# Side-chain replacements in a nanobody against PqqD

The target was the pyrroloquinoline quinone biosynthesis peptide chaperone PqqD, from Rhodospirillales.

Target sequence: MRRAVGPAGRAAPRLCRARQHPARRLRARGAAVSAAPEAAPSRPRLAPGSRMRWDEARQSWVVLAPERVILLDETAHEIVRRCDGTATVAEIVADLARSFEADPGEVEGDVLALIDDLTAKRILAP

Starting nanobody, numbered sequentially: EVQLVESGGGVVQPGGSLRLSCVASRILDDSTLMAWYRQTPGNQRDWLATIYGADDTNYADSVKGRFTVSRDNAKNTVYLQMNSLRPEDTALYYCRDFNYGYWGQGTLVTVSS

The two are predicted to dock like this:
Amino acid sequence: MRRAVGPAGRAAPRLCRARQHPARRLRARGAAVSAAPEAAPSRPRLAPGSRMRWDEARQSWVVLAPERVILLDETAHEIVRRCDGTATVAEIVADLARSFEADPGEVEGDVLALIDDLTAKRILAP
Amino acid sequence: EVQLVESGGGVVQPGGSLRLSCVASRILDDSTLMAWYRQTPGNQRDWLATIYGADDTNYADSVKGRFTVSRDNAKNTVYLQMNSLRPEDTALYYCRDFNYGYWGQGTLVTVSS
């Protein structure tokens, strides 16, 4: 259940389901983190030359990149708009999970998958 | 290496209360995201509650109003206060540190008459 979108302005009601933890999790985890704490945590942002905007013709948020246009569904939009170079992935997950009253493990899976995909496409920079 | 140790589980009657603890081997700071989950055999872990920083909390509908998550920075410990327990709350309870991706080993709660 859900939660519903309220006048509070949260638009992605099913950002996550409490159905599974993907996994990333890491070793067995309990110990997946290999990186030194000091590899500073990633603070994703749109890559230079890319920007997000509302596309009236498509009635959708898009990212305009130098060589392509990427359509963002509601979940992707909520993630990308928080990728502003100032928030770590953990902070983005915390904000999304709170805003949508969602399982932070499912939110984390969605966030990491999208960031990985968009970084590979050079739309986001770590 | 960061480790998490849950404790406080046990056997309790329906309607009873328990307080679970999750002790971390690191200092908990304002950017720490911790959550509680539970799991029954053969099922995936279900999210219960989240605490970000010292007091930014959120709960699954199934436990809202009955469970409270809190944190004691001096002891590097996150708590789950569970009230009005029901037989369906019987499960293995885990905490997770999202900043490092670690899980604890779990503490068993049994609610039975």
């Amino acid at each position: 259940m859900r939660r519903a979108v309220g006048p509070a302005g949260r638009a992605a009601p099913r950002l996550c389901r409490a159905r599974q933890h993907p996994a990333r999790r890491l070793r067995a985890r309990g110990a997946a983190v290999s990186a030194a704490p000091e590899a500073a945590p990633s603070r994703p942002r749109l890559a230079p030359g890319s920007r997000m905007r509302w596309d009236e013709a498509r009635q959708s948020w898009v990212v305009l990149a130098p060589e392509r246009v990427i359509l963002l569904d509601e979940t992707a939009h909520e993630i990308v708009r928080r990728c502003d170079g100032t928030a770590t992935v953990a902070e983005i997950v915390a904000d999304l999970a709170r805003s949508f009253e969602a399982d932070p493990g499912e939110v984390e899976g969605d966030v990491l998958a999208l960031i990985d995909d968009l970084t590979a496409k050079r739309i986001l920079a770590p | 290496e960061v480790q998490l140790v849950e404790s406080g589980g046990g056997v309790v009657q329906p309607g009873g209360s328990l307080r679970l603890s999750c002790v971390a081997s690191r200092i908990l700071d304002d950017s720490t995201l911790m959550a509680w989950y539970r799991q029954t055999p053969g099922n995936q872990r279900d999210w219960l509650a989240t605490i970000y920083g010292a007091d930014d909390t959120n709960y699954a509908d199934s436990v809202k109003g009955r469970f409270t998550v809190s944190r004691d920075n001096a002891k590097n410990t996150v708590y789950l206060q569970m009230n009005s327990l029901r037989p369906e709350d019987t499960a293995l309870y885990y905490c997770r540190d999202f900043n490092y991706g670690y899980w604890g080993q779990g503490t068993l709660v049994t609610v039975s008459s």

All structures and binding outcomes here were predicted from computer models of the complex rather than measured.

## Design 1: Y52I+N99V

In the starting binder, Y52 in CDR2 rested against target A94, while N99 in CDR3 grazed target A90. Replacing both was expected to enhance affinity, and this became the running best.

I52 kept the A94 contact, and V99 found no consistent partner. As the binder shifted, its L33 reached target P104, its T50 left that proline, and its Y102 met target S34. A compact hydrophobic residue may have suited the small alanine, but neither replacement was tested alone.

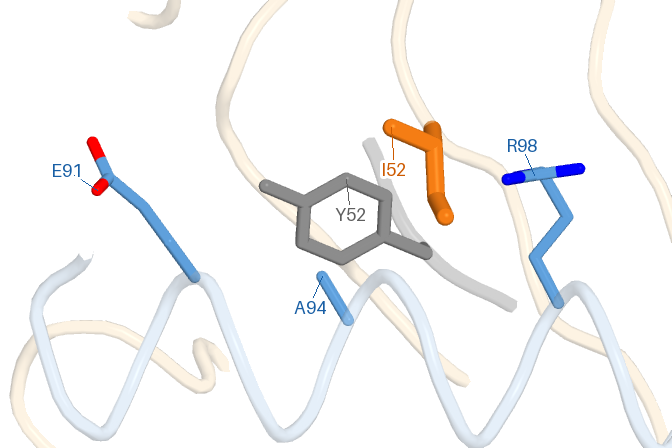
Y52I near target E91, A94 and R98, with the old side chain gray, the new one orange and target residues blue. In every panel, a dashed line is a polar contact in that particular model; the text counts only contacts that most of the models share.

## Design 2: N58P

Binder N58 in CDR2 lay against target E101 and hydrogen-bonded to its backbone. Proline here was expected to reduce affinity and was not kept.

P58 still touched E101 but made no hydrogen bond, and binder Y102 lost target S34. Proline restricts the backbone, which may have mattered more than the missing bond.

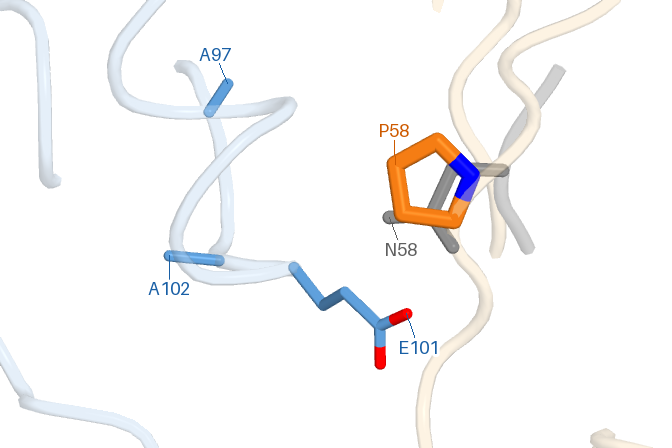
N58P beside target A97, E101 and A102.

## Design 3: Y100F

This replacement removed the hydroxyl from binder Y100, a CDR3 residue that leaned on target P37. The expected result was reduced affinity, so tyrosine stayed.

In the shifted complex, F100 only brushed target E38, and binder Y102 lost target S34. The hydroxyl may have helped position the loop.

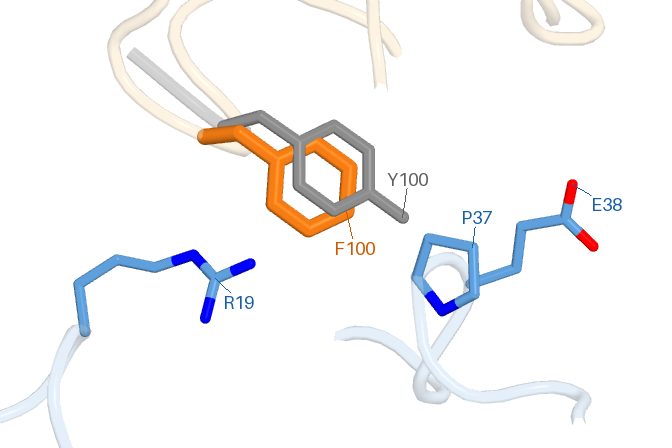
Y100F near target R19, P37 and E38, with the old binder laid onto the new pose.

## Design 4: F98L+G101M

In the binder's CDR3, F98 covered target P104, G105 and E108, whereas G101 had no lasting contact. The pair of replacements was expected to reduce affinity sharply and was dropped.

The variant could not be placed reliably on the target. Leucine may have been a poor substitute for a flat ring over proline and glycine, although M101 could also have contributed.

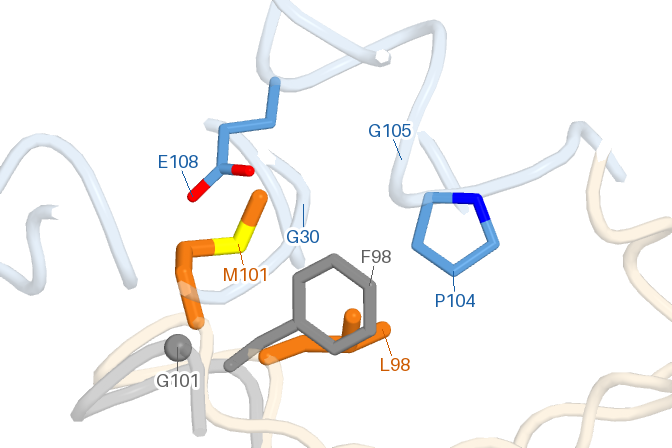
F98L+G101M laid onto the earlier pose, with target G30, P104, G105 and E108.

## Design 5: R96Y

Binder R96 in CDR3 formed a salt bridge with target E108. With tyrosine in its place, a large reduction in affinity was expected, and the running best stood.

No dependable binding arrangement emerged. Tyrosine offers glutamate no positive charge, so losing the salt bridge was the likely cause.

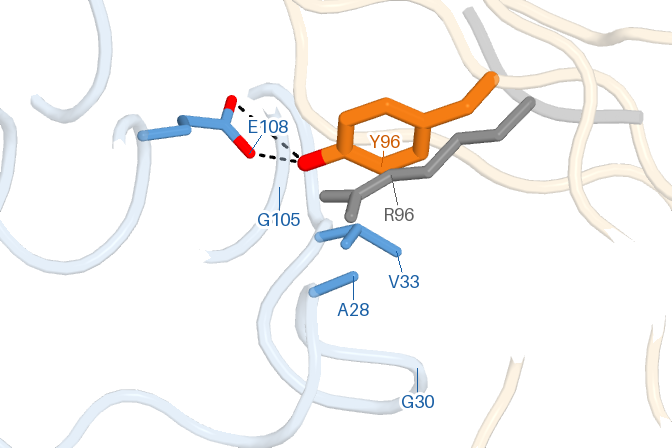
R96Y with target A28, G30, V33, G105 and E108.

## Design 6: I52K+R96E

Binder I52 touched target A94, and binder R96 paired with target E108. Substituting lysine and glutamate was expected to reduce affinity greatly, and neither was retained.

The modelled complex was too uncertain to read. E96 would plausibly repel target E108, while K52 would bring charge to a nonpolar contact, but their effects could not be separated.

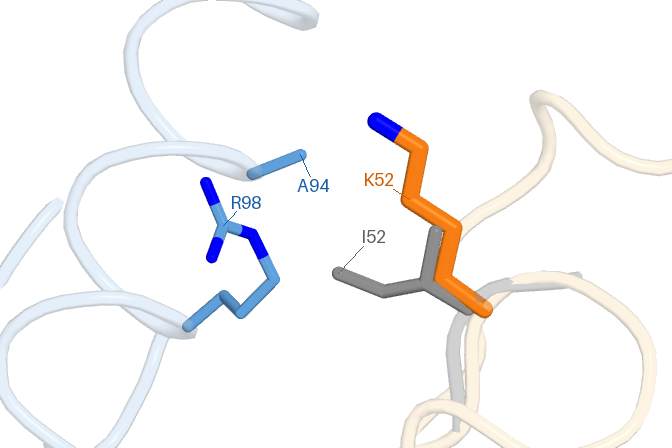
I52K laid onto the earlier pose, near target A94 and R98.

## Design 7: F98Y+G101K

This design added a hydroxyl to binder F98, which lay across target P104, G105 and E108, and put lysine at the unengaged binder G101. Affinity was expected to fall steeply, so the design was set aside.

Its position on the target was unresolved. The ring's site may have had no room for a polar group, though the lysine could have shared the blame.

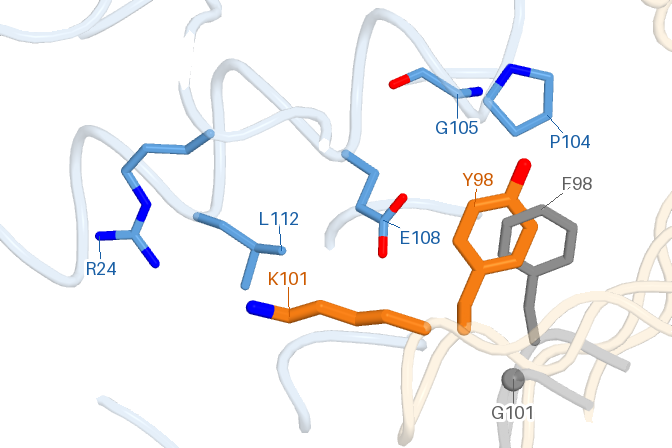
F98Y+G101K with target R24, P104, G105, E108 and L112.

## Design 8: L33I

Binder L33 in CDR1 contacted target A94 and P104. Its isomer isoleucine was expected to reduce affinity severely, and leucine remained.

The model gave no trustworthy placement. Both residues are hydrophobic, so shape probably mattered: isoleucine branches closer to the backbone and may not have fitted the same space.

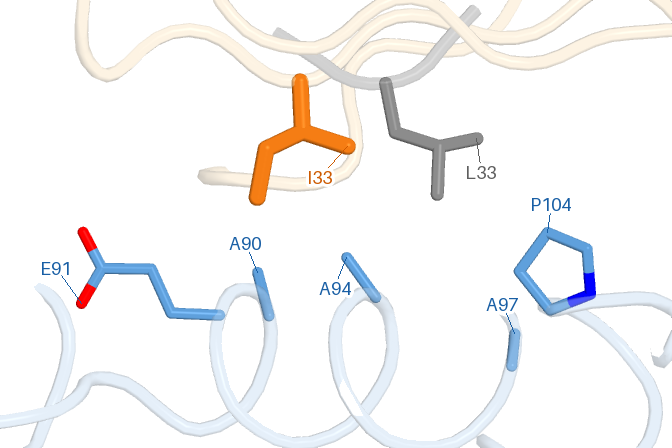
L33I among target A90, E91, A94, A97 and P104.

## Design 9: D29P

Binder D29 in CDR1 had no stable contact with the target. Proline was expected to enhance affinity, and it joined the running best.

P29 had no regular partner either, but the binder moved, its R26 gaining a salt bridge to target E38 and its Y102 leaving target S34. Proline may have acted indirectly, by stiffening the loop or removing a negative charge.

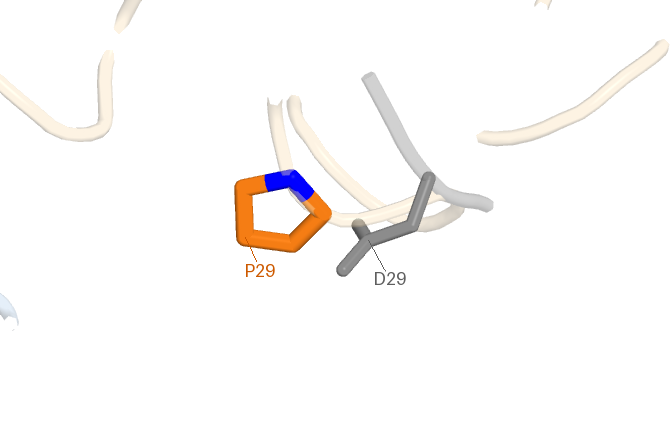
D29P, with the old binder laid onto the new pose and no target residue close enough to draw.

## Design 10: F98M+V99M

Methionines replaced binder F98, which sat on target P104, G105 and E108, and binder V99, which lacked a steady partner. Together they were expected to reduce affinity substantially and were discarded.

No reliable complex was predicted. Losing the rigid ring was a plausible cause, although F98 had again been changed alongside another residue.

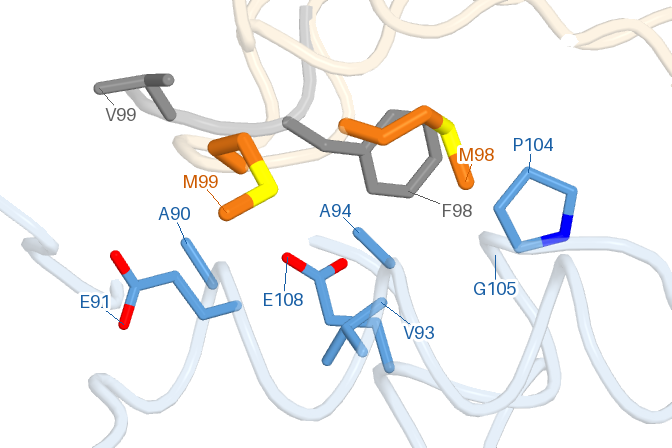
F98M+V99M laid onto the earlier pose, with target A90, E91, V93, A94, P104, G105 and E108.

## Design 11: R96H

Histidine took the place of binder R96, the salt-bridge partner of target E108. Greatly reduced affinity was expected, so arginine stayed.

The binding geometry was uncertain. Histidine is shorter than arginine and mostly uncharged at neutral pH, so it probably could not sustain the pairing.

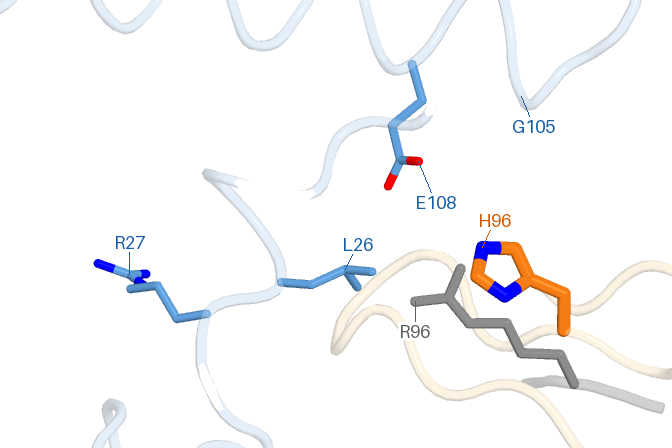
R96H near target L26, R27, G105 and E108.

## Design 12: R26N+R96N

Binder R26 and R96 formed salt bridges with target E38 and E108, respectively. Changing both to asparagine was expected to reduce affinity strongly, leaving the running best unchanged.

The model could not settle the binder's position. Given the single replacements of R96, losing that arginine may have been enough to explain the result.

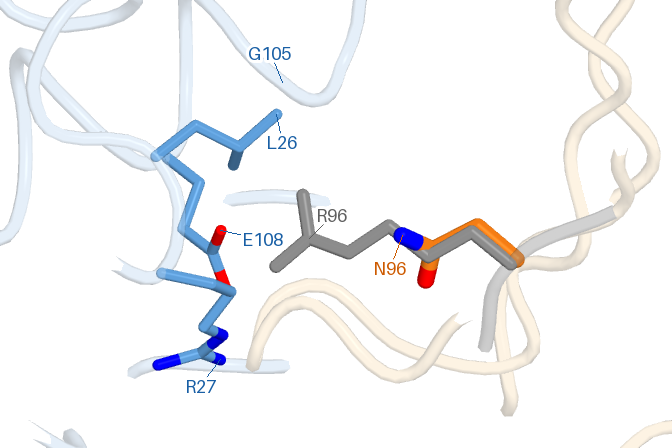
R96N laid onto the earlier pose, near target L26, R27, G105 and E108.

## Design 13: N58L+G101R

Binder N58 rested on target E101, while the binder's own G101 still had no consistent contact. These replacements were expected to enhance affinity, and both were carried forward.

L58 lay against target R98 and E101. Binder R101 touched target L112 and E108 and formed a salt bridge with the latter, despite the like charge of target R27 nearby. The binder shifted, losing its R26 bridge to target E38 and its W47 contact with target A102. The added packing and charge pairing probably outweighed those losses, though neither replacement could be credited alone.

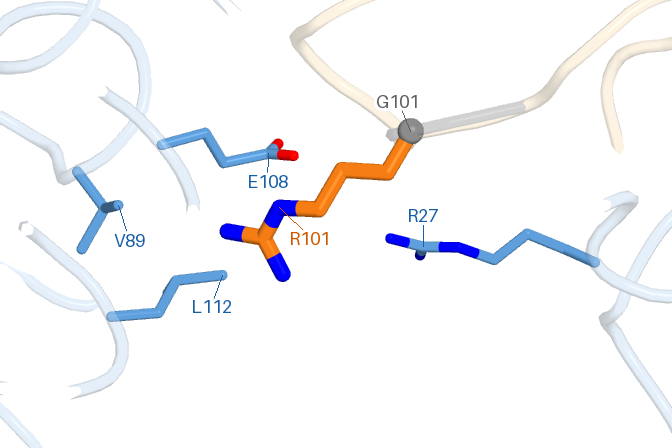
G101R near target R27, V89, E108 and L112, with the old binder laid onto the new pose.

## Design 14: A35S

Binder A35 in CDR1 made only glancing contact with target P104. Serine was expected to reduce affinity and was not adopted.

S35 touched P104 just as lightly, while binder L33, T50 and L58 gained contacts with target V93, P104 and A97, respectively. These gains did not explain the result, but a hydroxyl may have been costly in nonpolar surroundings.

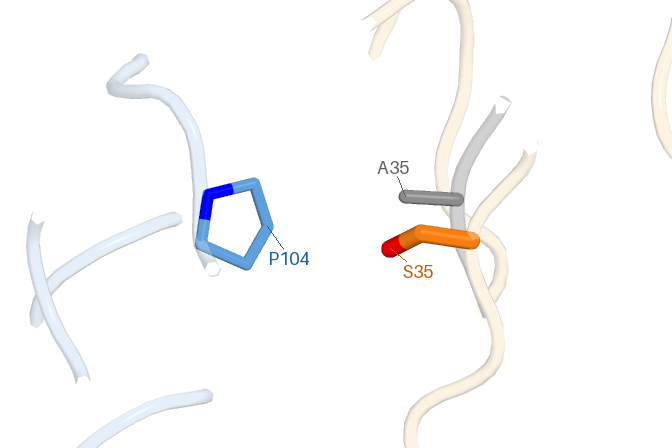
A35S beside target P104.

## Design 15: I52T+Y100L

In the running best, binder I52 now leaned on target R98, and binder Y100 had no persistent contact. A large drop in affinity was expected from replacing them, so both stayed.

In the shifted complex, T52 merely skimmed target A94, and L100 remained unengaged. Smaller, more polar threonine may have given up useful packing, though L100 could also have disturbed CDR3.

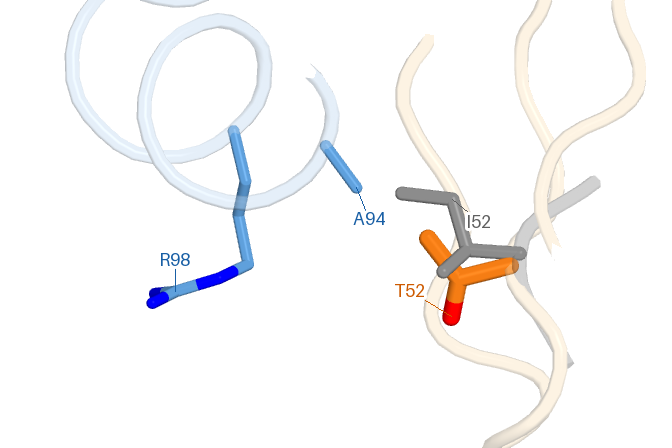
I52T near target A94 and R98.

## Design 16: L58I

Binder L58 sat against target R98 and E101. Isoleucine was expected to leave affinity about the same, and the running best kept leucine.

I58 held both contacts, while binder W47 and Y102 picked up target A102 and V33, respectively. This site seemed more tolerant of branching than binder position 33.

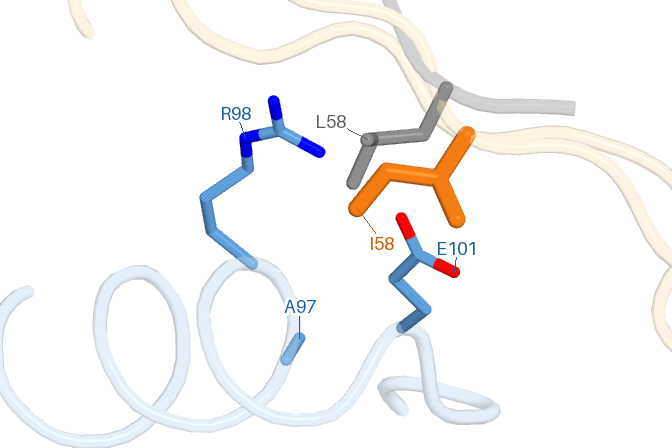
L58I with target A97, R98 and E101.

## What this target wants from a binder

The overall best was design 13, carrying D29P+Y52I+N58L+N99V+G101R. These replacements were expected to enhance affinity greatly over the start, and the complex was modelled with confidence.

Final sequence: EVQLVESGGGVVQPGGSLRLSCVASRILPDSTLMAWYRQTPGNQRDWLATIIGADDTLYADSVKGRFTVSRDNAKNTVYLQMNSLRPEDTALYYCRDFVYRYWGQGTLVTVSS

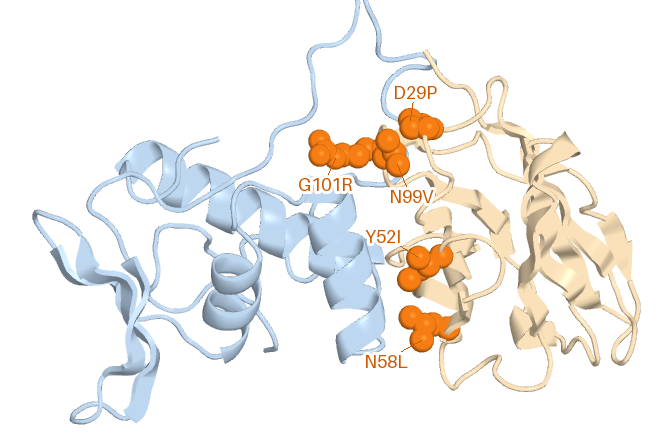
The final complex, with the target pale blue, the binder pale orange and side chains that differ from the start as orange spheres.

The predictions favored long, positive side chains facing target E108, supplied by binder R96 and R101. Around target P104, they favored closely fitting nonpolar groups: leucine at binder position 33 and, on the evidence of paired replacements only, phenylalanine at 98. The binder's framework residues Y37 and W47 were never varied, but the first hydrogen-bonded to target D103 and the G105 backbone, and the second covered target D103 and P104.

Around target R98 and E101, the preferred binder had isoleucine at 52 and leucine or isoleucine at 58, with its D56 forming a salt bridge to target R98. Proline at binder position 29 was favored without any steady contact.

The predictions argued most strongly against removing binder R96, changing the branching of L33 or, less certainly, replacing F98 or making position 52 polar. They also disfavored proline at binder position 58, serine at 35 and phenylalanine at 100.